A binder for this site on the RNA-binding S4 domain-containing protein from Rhodobiaceae bacterium faces mixed chemistry: valine-rich strands lie alongside both basic and acidic side chains, so covering the nonpolar surface also means accommodating opposite charges. Nothing here is measured in a laboratory; all structures and outcomes are computed.

Target sequence: MLTTTDALAETISAQRVDLWLWHARFAPTRTRASAFVREGRVRINKVKAKRASALVRIGDVITFASPRDVRVIRVEAISDRRLGAPAAAELYTEVGESIPQHN

Starting antibody Fv: VH: QVQLVQSGAEVKKPGSSVKVSCKASGYTSDFDLINWVRQAPGQGLEWMGRVLPLFGVTDYAEKFKKRVTITADKSTSTAYMELSSLRSEDTAVYYCARRDIWYDEEEYWGQGTLVTVSS VL: EIVLTQSPDFQSVTPKEKVTITCSANSAVSNVYWYQQKPDQSPKLWVHGTSNLASGVPSRFSGSGSGTDFTLTINSLEAEDAATYYCHHRSRSPLTFGGGTKVEIK

The two are predicted to dock like this:
Amino acid sequence: MLTTTDALAETISAQRVDLWLWHARFAPTRTRASAFVREGRVRINKVKAKRASALVRIGDVITFASPRDVRVIRVEAISDRRLGAPAAAELYTEVGESIPQHN
Amino acid sequence: QVQLVQSGAEVKKPGSSVKVSCKASGYTSDFDLINWVRQAPGQGLEWMGRVLPLFGVTDYAEKFKKRVTITADKSTSTAYMELSSLRSEDTAVYYCARRDIWYDEEEYWGQGTLVTVSS
Amino acid sequence: EIVLTQSPDFQSVTPKEKVTITCSANSAVSNVYWYQQKPDQSPKLWVHGTSNLASGVPSRFSGSGSGTDFTLTINSLEAEDAATYYCHHRSRSPLTFGGGTKVEIK
Repeated sequence: MLTTTDALAETISAQRVDLWLWHARFAPTRTRASAFVREGRVRINKVKAKRASALVRIGDVITFASPRDVRVIRVEAISDRRLGAPAAAELYTEVGESIPQHN
Repeated sequence: QVQLVQSGAEVKKPGSSVKVSCKASGYTSDFDLINWVRQAPGQGLEWMGRVLPLFGVTDYAEKFKKRVTITADKSTSTAYMELSSLRSEDTAVYYCARRDIWYDEEEYWGQGTLVTVSS
Repeated sequence: EIVLTQSPDFQSVTPKEKVTITCSANSAVSNVYWYQQKPDQSPKLWVHGTSNLASGVPSRFSGSGSGTDFTLTINSLEAEDAATYYCHHRSRSPLTFGGGTKVEIK
């Protein structure tokens, strides 16, 4: 396009990791997402998330130990609501290999 | 920078078990992923399984799932592979290999541990 | 289980000639990793992410491919390249290796 004024984009917002996990469908509810953080299952950029309110931003990498597998994912977008499965998958990309858990 | 030192060679009888250790010296990371790979004499590489010590997660090849146990002790930076019900076909060099689950460009291998199973 | 089939099993090659090693998967993989192993030594990561040379690997090596078909190439064989080469995938468990390709100097 001919003008780049709109390309001087707004400051990228941050979102609580429990909300982001819920919006991206890594947890069935926000309460369950918060529990995953409190159980020590979530790291943001390799640092353990101490609180469910810890912030994620586009470009952050989350290591997440779900009951099914361990995932290493990059935040590609932040949504203001929980999305359906196809759209939720667009919020992130896989960075590392997933490791299945027995059960 | 990182060295993996494995326990020494072992001679075992069929039906027994072996436990091979793999100690990392130098840098340790919460994101180390430890793989175990074996190689029978004159044969190729065979993946056995892995452990991610950060979460205590293990993953085994189906062929070994009933006989292998892979563990890690973060306090000593040591991983272990135990193979039970040994057979002559288990004669092999056993390797541990370490990489960071986040990065795929660096990988460190132990020197290998020869396990000989003979009656 | 993803099976990786390497071809050829063995090559005896005149120095300075080109070596081509193929690795075919029975279903698509994200990337292939190549390892070099010399007798009585541990394997060494040689190429990661299909086409990225590991530290210290000479530029005469190259990796390529996608989907199910991957190639390791040595464009001008040197004596020190005589070794066995394995392809490997990490797309899903089990993390299998190809059967290996032994390269010798003719």

Numbering is sequential along each chain. HC and LC mark the antibody's heavy and light chains, and unprefixed residues belong to the target. Each variant is built on and compared with the working design, the best so far.

The first variant changes HC aspartate 100 to tyrosine, at a CDR-H3 position that forms a salt bridge with Lys46. The modelled interface deteriorates sharply, and no reliable binding arrangement emerges. Loss of the charge pair, the bulk of the ring, or both may be responsible.

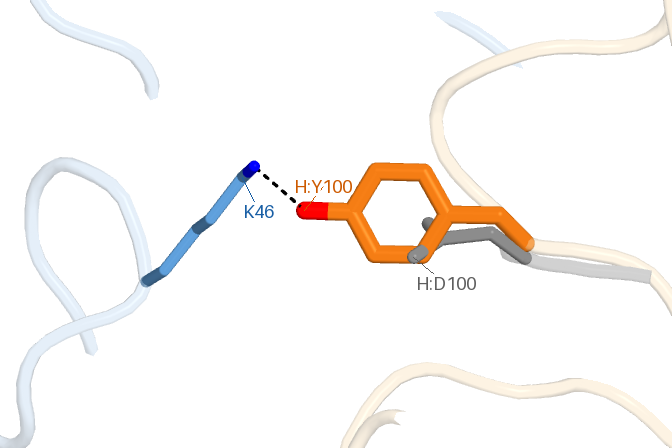
HC aspartate 100 to tyrosine is shown near Lys46, with the old side chain gray, the new one orange and target residues blue. In every panel, a dashed line is a polar contact in that particular model; some don't hold up in repeat predictions, and the text doesn't count them.

The next variant combines HC arginine 99 to isoleucine, HC isoleucine 101 to alanine, HC tyrosine 103 to aspartate and LC arginine 90 to lysine. Originally, HC Arg99 pairs with Glu97, HC Ile101 rests against Val72 and Ile99, HC Tyr103 grazes Lys46, and LC Arg90 touches Glu97. The modelled interaction gets much weaker. No dependable complex is predicted, and the loss cannot be assigned to one change.

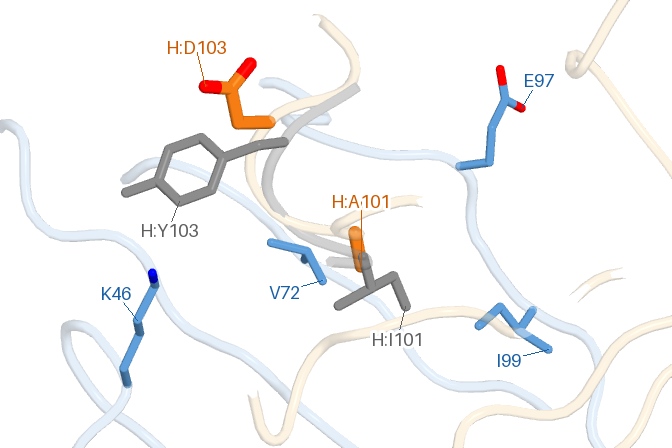
HC isoleucine 101 to alanine and HC tyrosine 103 to aspartate are shown with Lys46, Val72, Glu97 and Ile99.

Another set comprises HC phenylalanine 31 to leucine, HC valine 57 to threonine, HC arginine 99 to histidine and HC tryptophan 102 to valine. HC Phe31 contacts Arg43 and Lys46, HC Val57 meets Gln101, HC Arg99 pairs with Glu97, and HC Trp102 covers Asn45, Lys46, Val61 and Val72. The set is predicted to diminish binding greatly, leaving the placement uncertain. Both combinations replace HC Arg99, which implicates its salt bridge without isolating it.

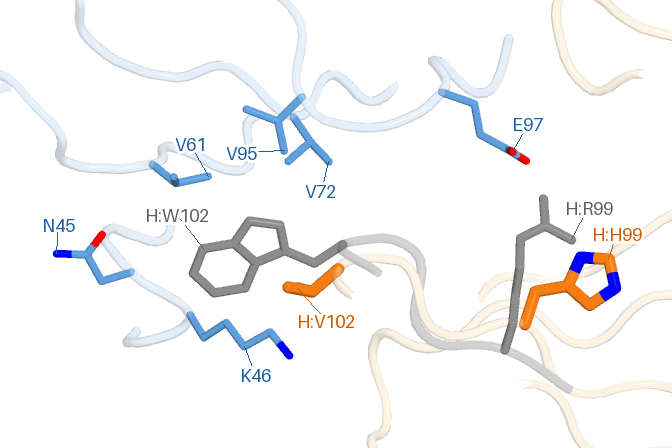
HC tryptophan 102 to valine and HC arginine 99 to histidine are overlaid on the earlier design's pose, near Lys46, Val61, Val72 and Glu97.

In CDR-H2, HC threonine 58 to leucine replaces a residue that only brushes Pro100 and His102. The modelled interface improves, and the change is kept. The leucine merely grazes His102, but the antibody shifts: the HC Phe55 backbone hydrogen-bonds to Gln101, and LC Ser30 and LC Asn31 to Glu97. HC Arg50 loses Glu97 and Ile99, and HC Leu33 loses Ile99. The benefit probably comes from this repositioning.

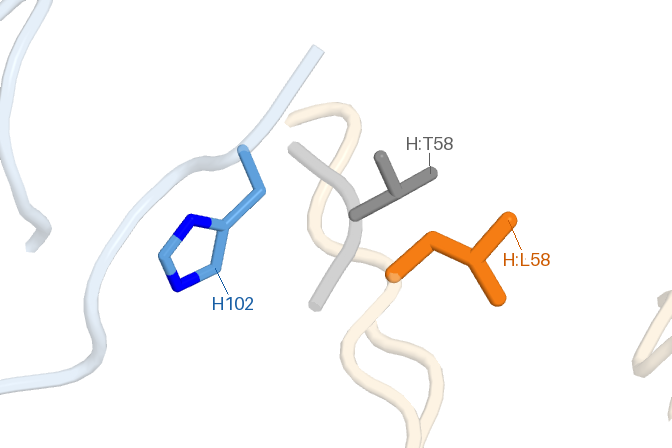
HC threonine 58 to leucine is shown beside His102.

LC serine 30 to arginine alters the CDR-L1 residue now hydrogen-bonded to Glu97. Predicted binding is essentially unchanged, so the serine stays. The arginine forms a salt bridge with Glu94 and lies against Glu97, perhaps trading one polar interaction for another of similar value.

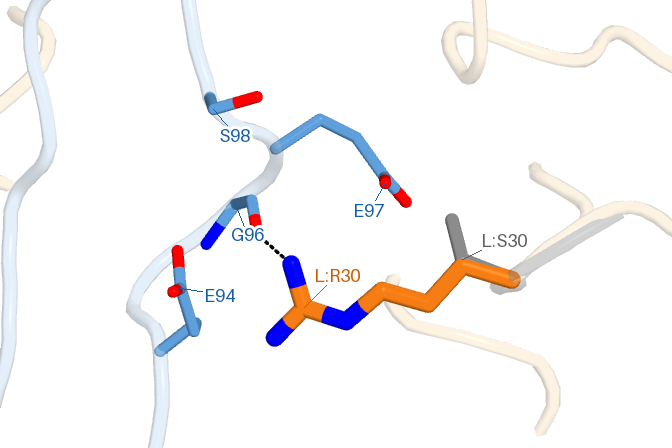
LC serine 30 to arginine is shown with Glu94, Gly96, Glu97 and Ser98.

HC tyrosine 103 to threonine shortens a side chain that lightly touches Lys46 and Val95. The modelled interaction gets weaker, and the change is dropped. Threonine keeps only a faint contact with Val95, and the hydrogen bonds from HC Phe55 and LC Ser30 disappear. A short, neutral residue may have little to offer Lys46.

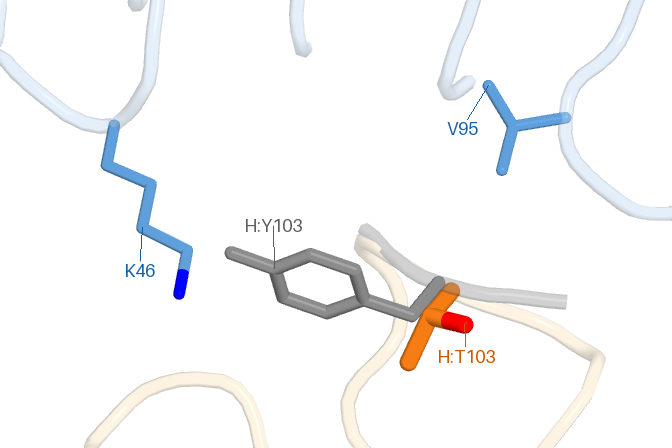
HC tyrosine 103 to threonine is shown near Lys46 and Val95.

HC tryptophan 102 to valine, now made alone, removes a large ring that contacts Asn45, Lys46, Val61 and Thr63. It is predicted to boost binding and enters the working design. Valine retains Lys46 and Val61, and HC Tyr103 settles against Lys46, although several LC contacts with Glu97 are lost. A compact side chain may let CDR-H3 fit the strands better, a benefit the earlier combination concealed.

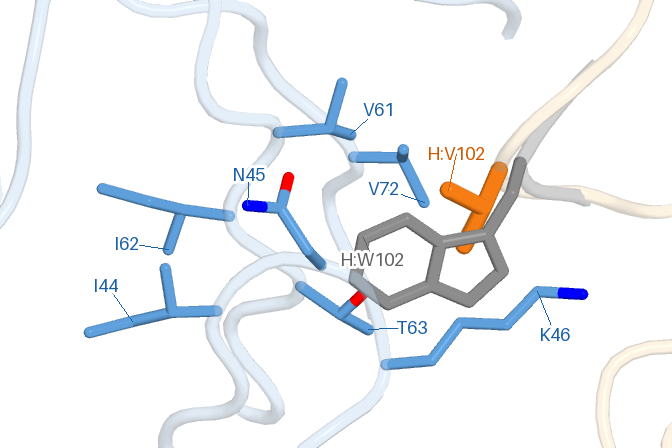
HC tryptophan 102 to valine is shown with nearby residues including Asn45, Lys46, Val61, Thr63 and Val72.

HC tyrosine 103 to aspartate replaces the ring now resting on Lys46. The modelled interface improves, and the aspartate is carried forward. It forms a salt bridge with Lys46, while HC Leu33 regains Ile99. Since threonine is also small yet fares worse than tyrosine, charge is the likelier explanation than size.

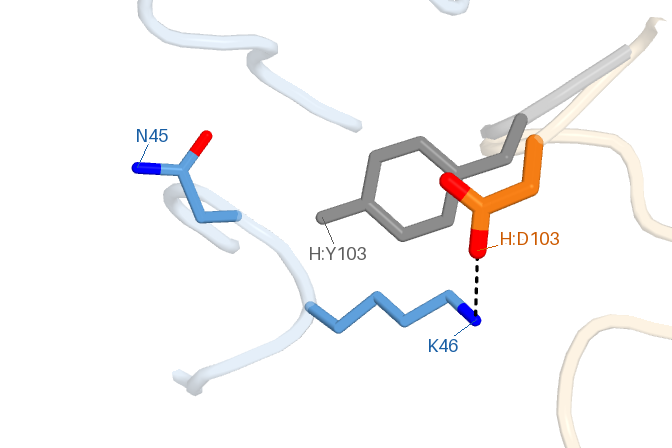
HC tyrosine 103 to aspartate is shown beside Asn45 and Lys46.

HC glycine 56 to aspartate adds charge at a CDR-H2 position with no persistent target contact. The modelled interaction holds level, and the change is not adopted. The aspartate also finds no partner, which probably explains its lack of effect, although HC Val57 loses contact with Ile99.

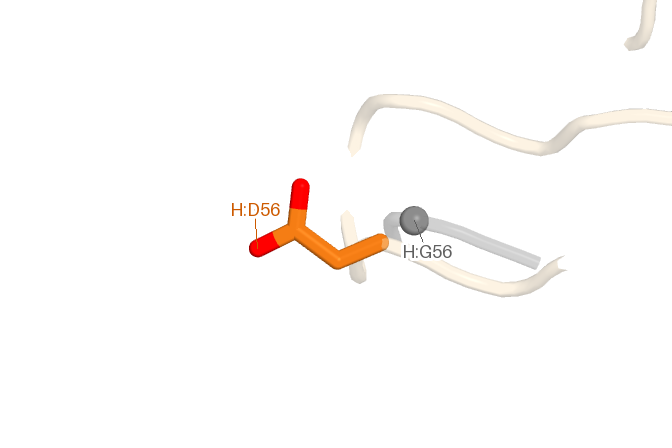
HC glycine 56 to aspartate is shown with no target residue close enough to draw.

The next variant joins HC leucine 33 to threonine, HC glycine 56 to aspartate, HC valine 57 to threonine and LC serine 30 to arginine. Beforehand, HC Leu33 touches Ile99, HC Val57 touches Ile99 and Gln101, and the other two lack steady contacts. The modelled interaction gets stronger, and all four are kept. HC Thr33 skims Glu97 and Ile99, while HC Asp56 remains unpaired. HC Thr57 adds Val70 and a hydrogen bond to Gln101. LC Arg30 lies along Glu94 and Val95 and hydrogen-bonds to the Gly96 backbone, and HC Arg50 bonds to the Ser98 backbone. A closer fit to this loop may explain the gain, but no single change can be credited.

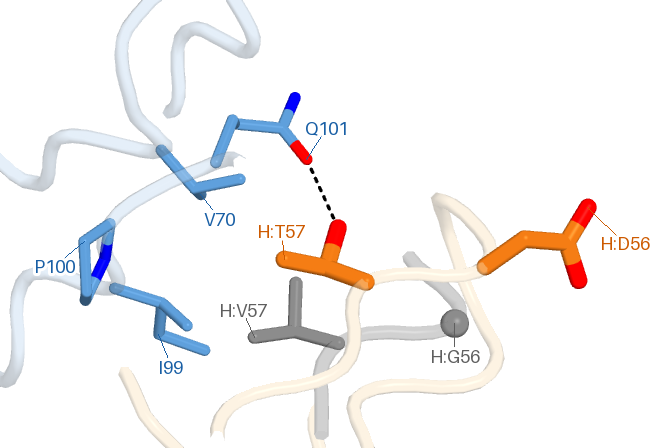
HC valine 57 to threonine and HC glycine 56 to aspartate are shown with Val70, Ile99, Pro100 and Gln101.

In CDR-L3, LC arginine 90 to tyrosine replaces a residue that lies against Glu97 and forms a salt bridge with it. The modelled interface is about as good as before, and the arginine stays. Tyrosine keeps the contact without the charge pair, which may be dispensable because other arginines flank Glu97.

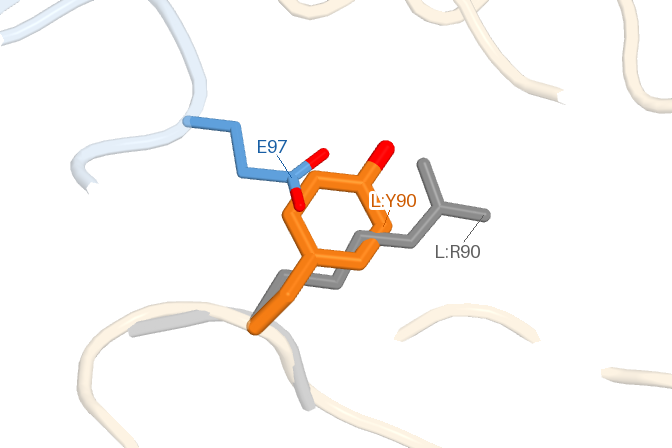
LC arginine 90 to tyrosine is shown beside Glu97.

A further variant combines HC phenylalanine 31 to histidine, HC threonine 57 to valine, HC aspartate 103 to tyrosine and LC arginine 30 to serine. The outgoing residues respectively contact Arg43, Lys46 and Thr63; Val70, Ile99 and Gln101; Lys46; and Glu94 through Gly96. The combination is predicted to diminish binding and is set aside. HC His31 keeps the same neighbors, but HC Val57 loses Val70 and the hydrogen bond, HC Tyr103 cannot form the salt bridge, and LC Ser30 makes no lasting contact. The earlier gain from HC Asp103 suggests that its removal contributes.

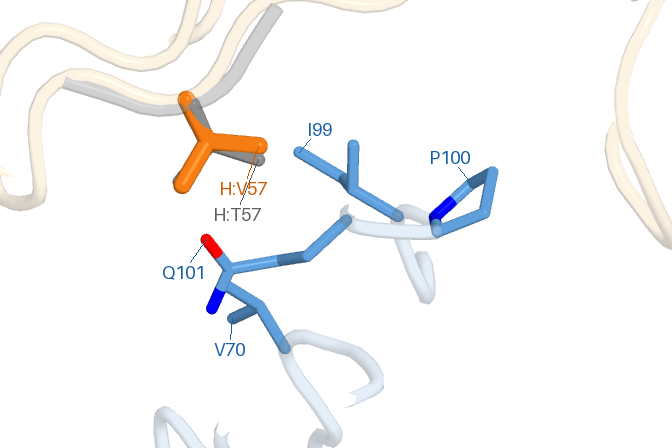
HC threonine 57 to valine is shown with Val70, Ile99, Pro100 and Gln101.

On its own, HC phenylalanine 31 to histidine swaps the CDR-H1 ring lying against Arg43, Lys46 and Thr63. Predicted binding stays about the same, and phenylalanine is retained. Histidine preserves these contacts, and HC Asp30 gains a salt bridge with Arg43. Either flat ring seems to suit this surface.

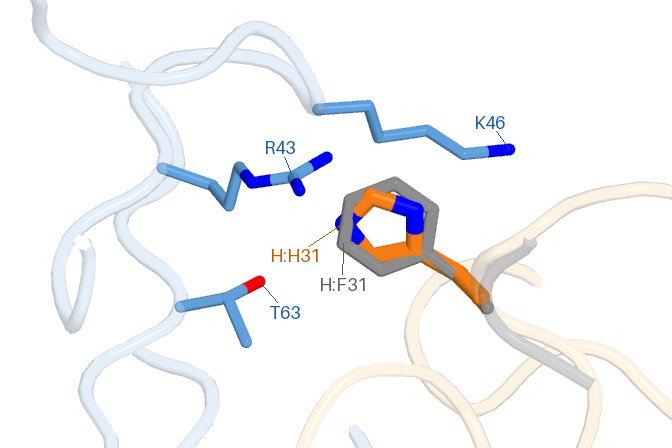
HC phenylalanine 31 to histidine is shown with Arg43, Lys46 and Thr63.

HC threonine 57 to leucine enlarges a residue that touches Val70 and Ile99 and hydrogen-bonds to Gln101. The modelled interface deteriorates, so threonine stays. Leucine keeps these neighbors without the hydrogen bond, while HC Asp59 loses Ile99 and LC Arg90 loses its salt bridge. The extra bulk may disturb the fit along the loop.

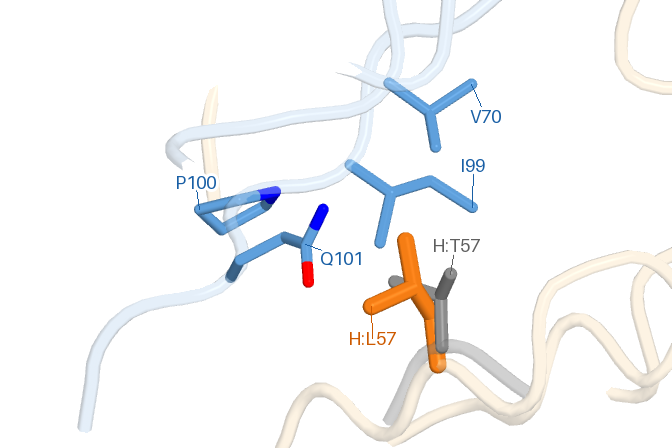
HC threonine 57 to leucine is shown with Val70, Ile99, Pro100 and Gln101.

HC threonine 57 to valine replaces the same residue, with its Val70, Ile99 and Gln101 contacts, by one of similar shape. The modelled interaction is little changed, and the working design stands. Valine touches Ile99 and Gln101 but also lacks the hydrogen bond, so leucine's penalty more likely reflects size or shape.

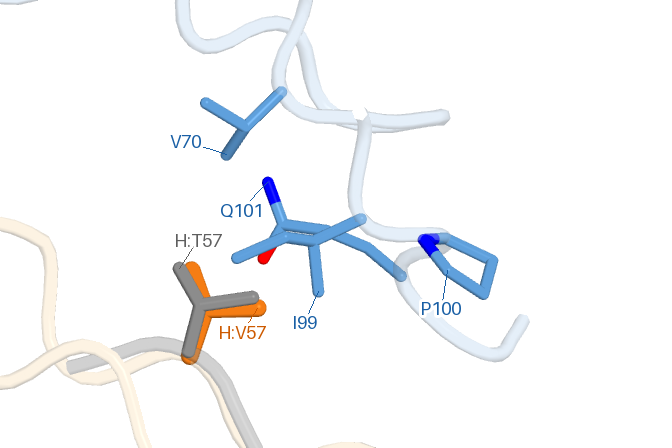
HC threonine 57 to valine is shown near Val70, Ile99, Pro100 and Gln101.

The best design overall carries HC Thr33, HC Asp56, HC Thr57, HC Leu58, HC Val102, HC Asp103 and LC Arg30. Its interface is modelled with confidence, and it is predicted to bind far better than the starting antibody.

Final design: VH: QVQLVQSGAEVKKPGSSVKVSCKASGYTSDFDTINWVRQAPGQGLEWMGRVLPLFDTLDYAEKFKKRVTITADKSTSTAYMELSSLRSEDTAVYYCARRDIVDDEEEYWGQGTLVTVSS VL: EIVLTQSPDFQSVTPKEKVTITCSANSAVRNVYWYQQKPDQSPKLWVHGTSNLASGVPSRFSGSGSGTDFTLTINSLEAEDAATYYCHHRSRSPLTFGGGTKVEIK

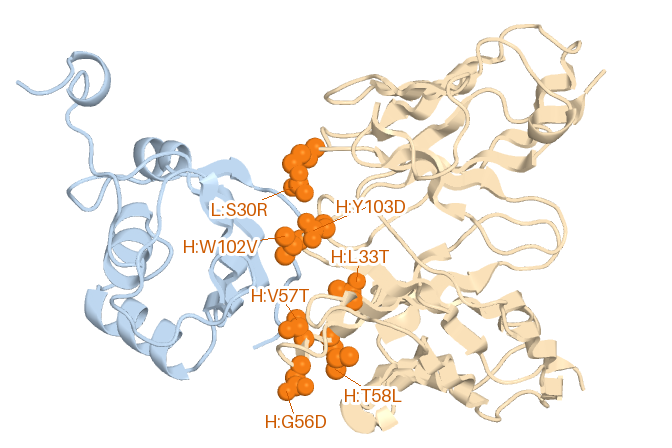
The whole final complex is shown with the target pale blue, the binder pale orange and side chains that differ from the start as orange spheres.

For this target, the predictions favor acidic side chains at HC positions 100 and 103 facing Lys46, with a compact valine at HC 102. Glu97 pairs with HC Arg50, HC Arg99 and LC Arg90, the last of which can give way to tyrosine. Nonpolar HC Leu52, HC Phe55 and HC Ile101 cover Ala65, Val70, Val72 and Ile99, although none is varied alone. HC 31 accepts phenylalanine or histidine, HC 57 suits a small, branched threonine or valine, and leucine at HC 58 appears to help indirectly. The predictions argue against tyrosine at HC 100, threonine at HC 103 and leucine at HC 57, and suggest caution in replacing HC Arg99.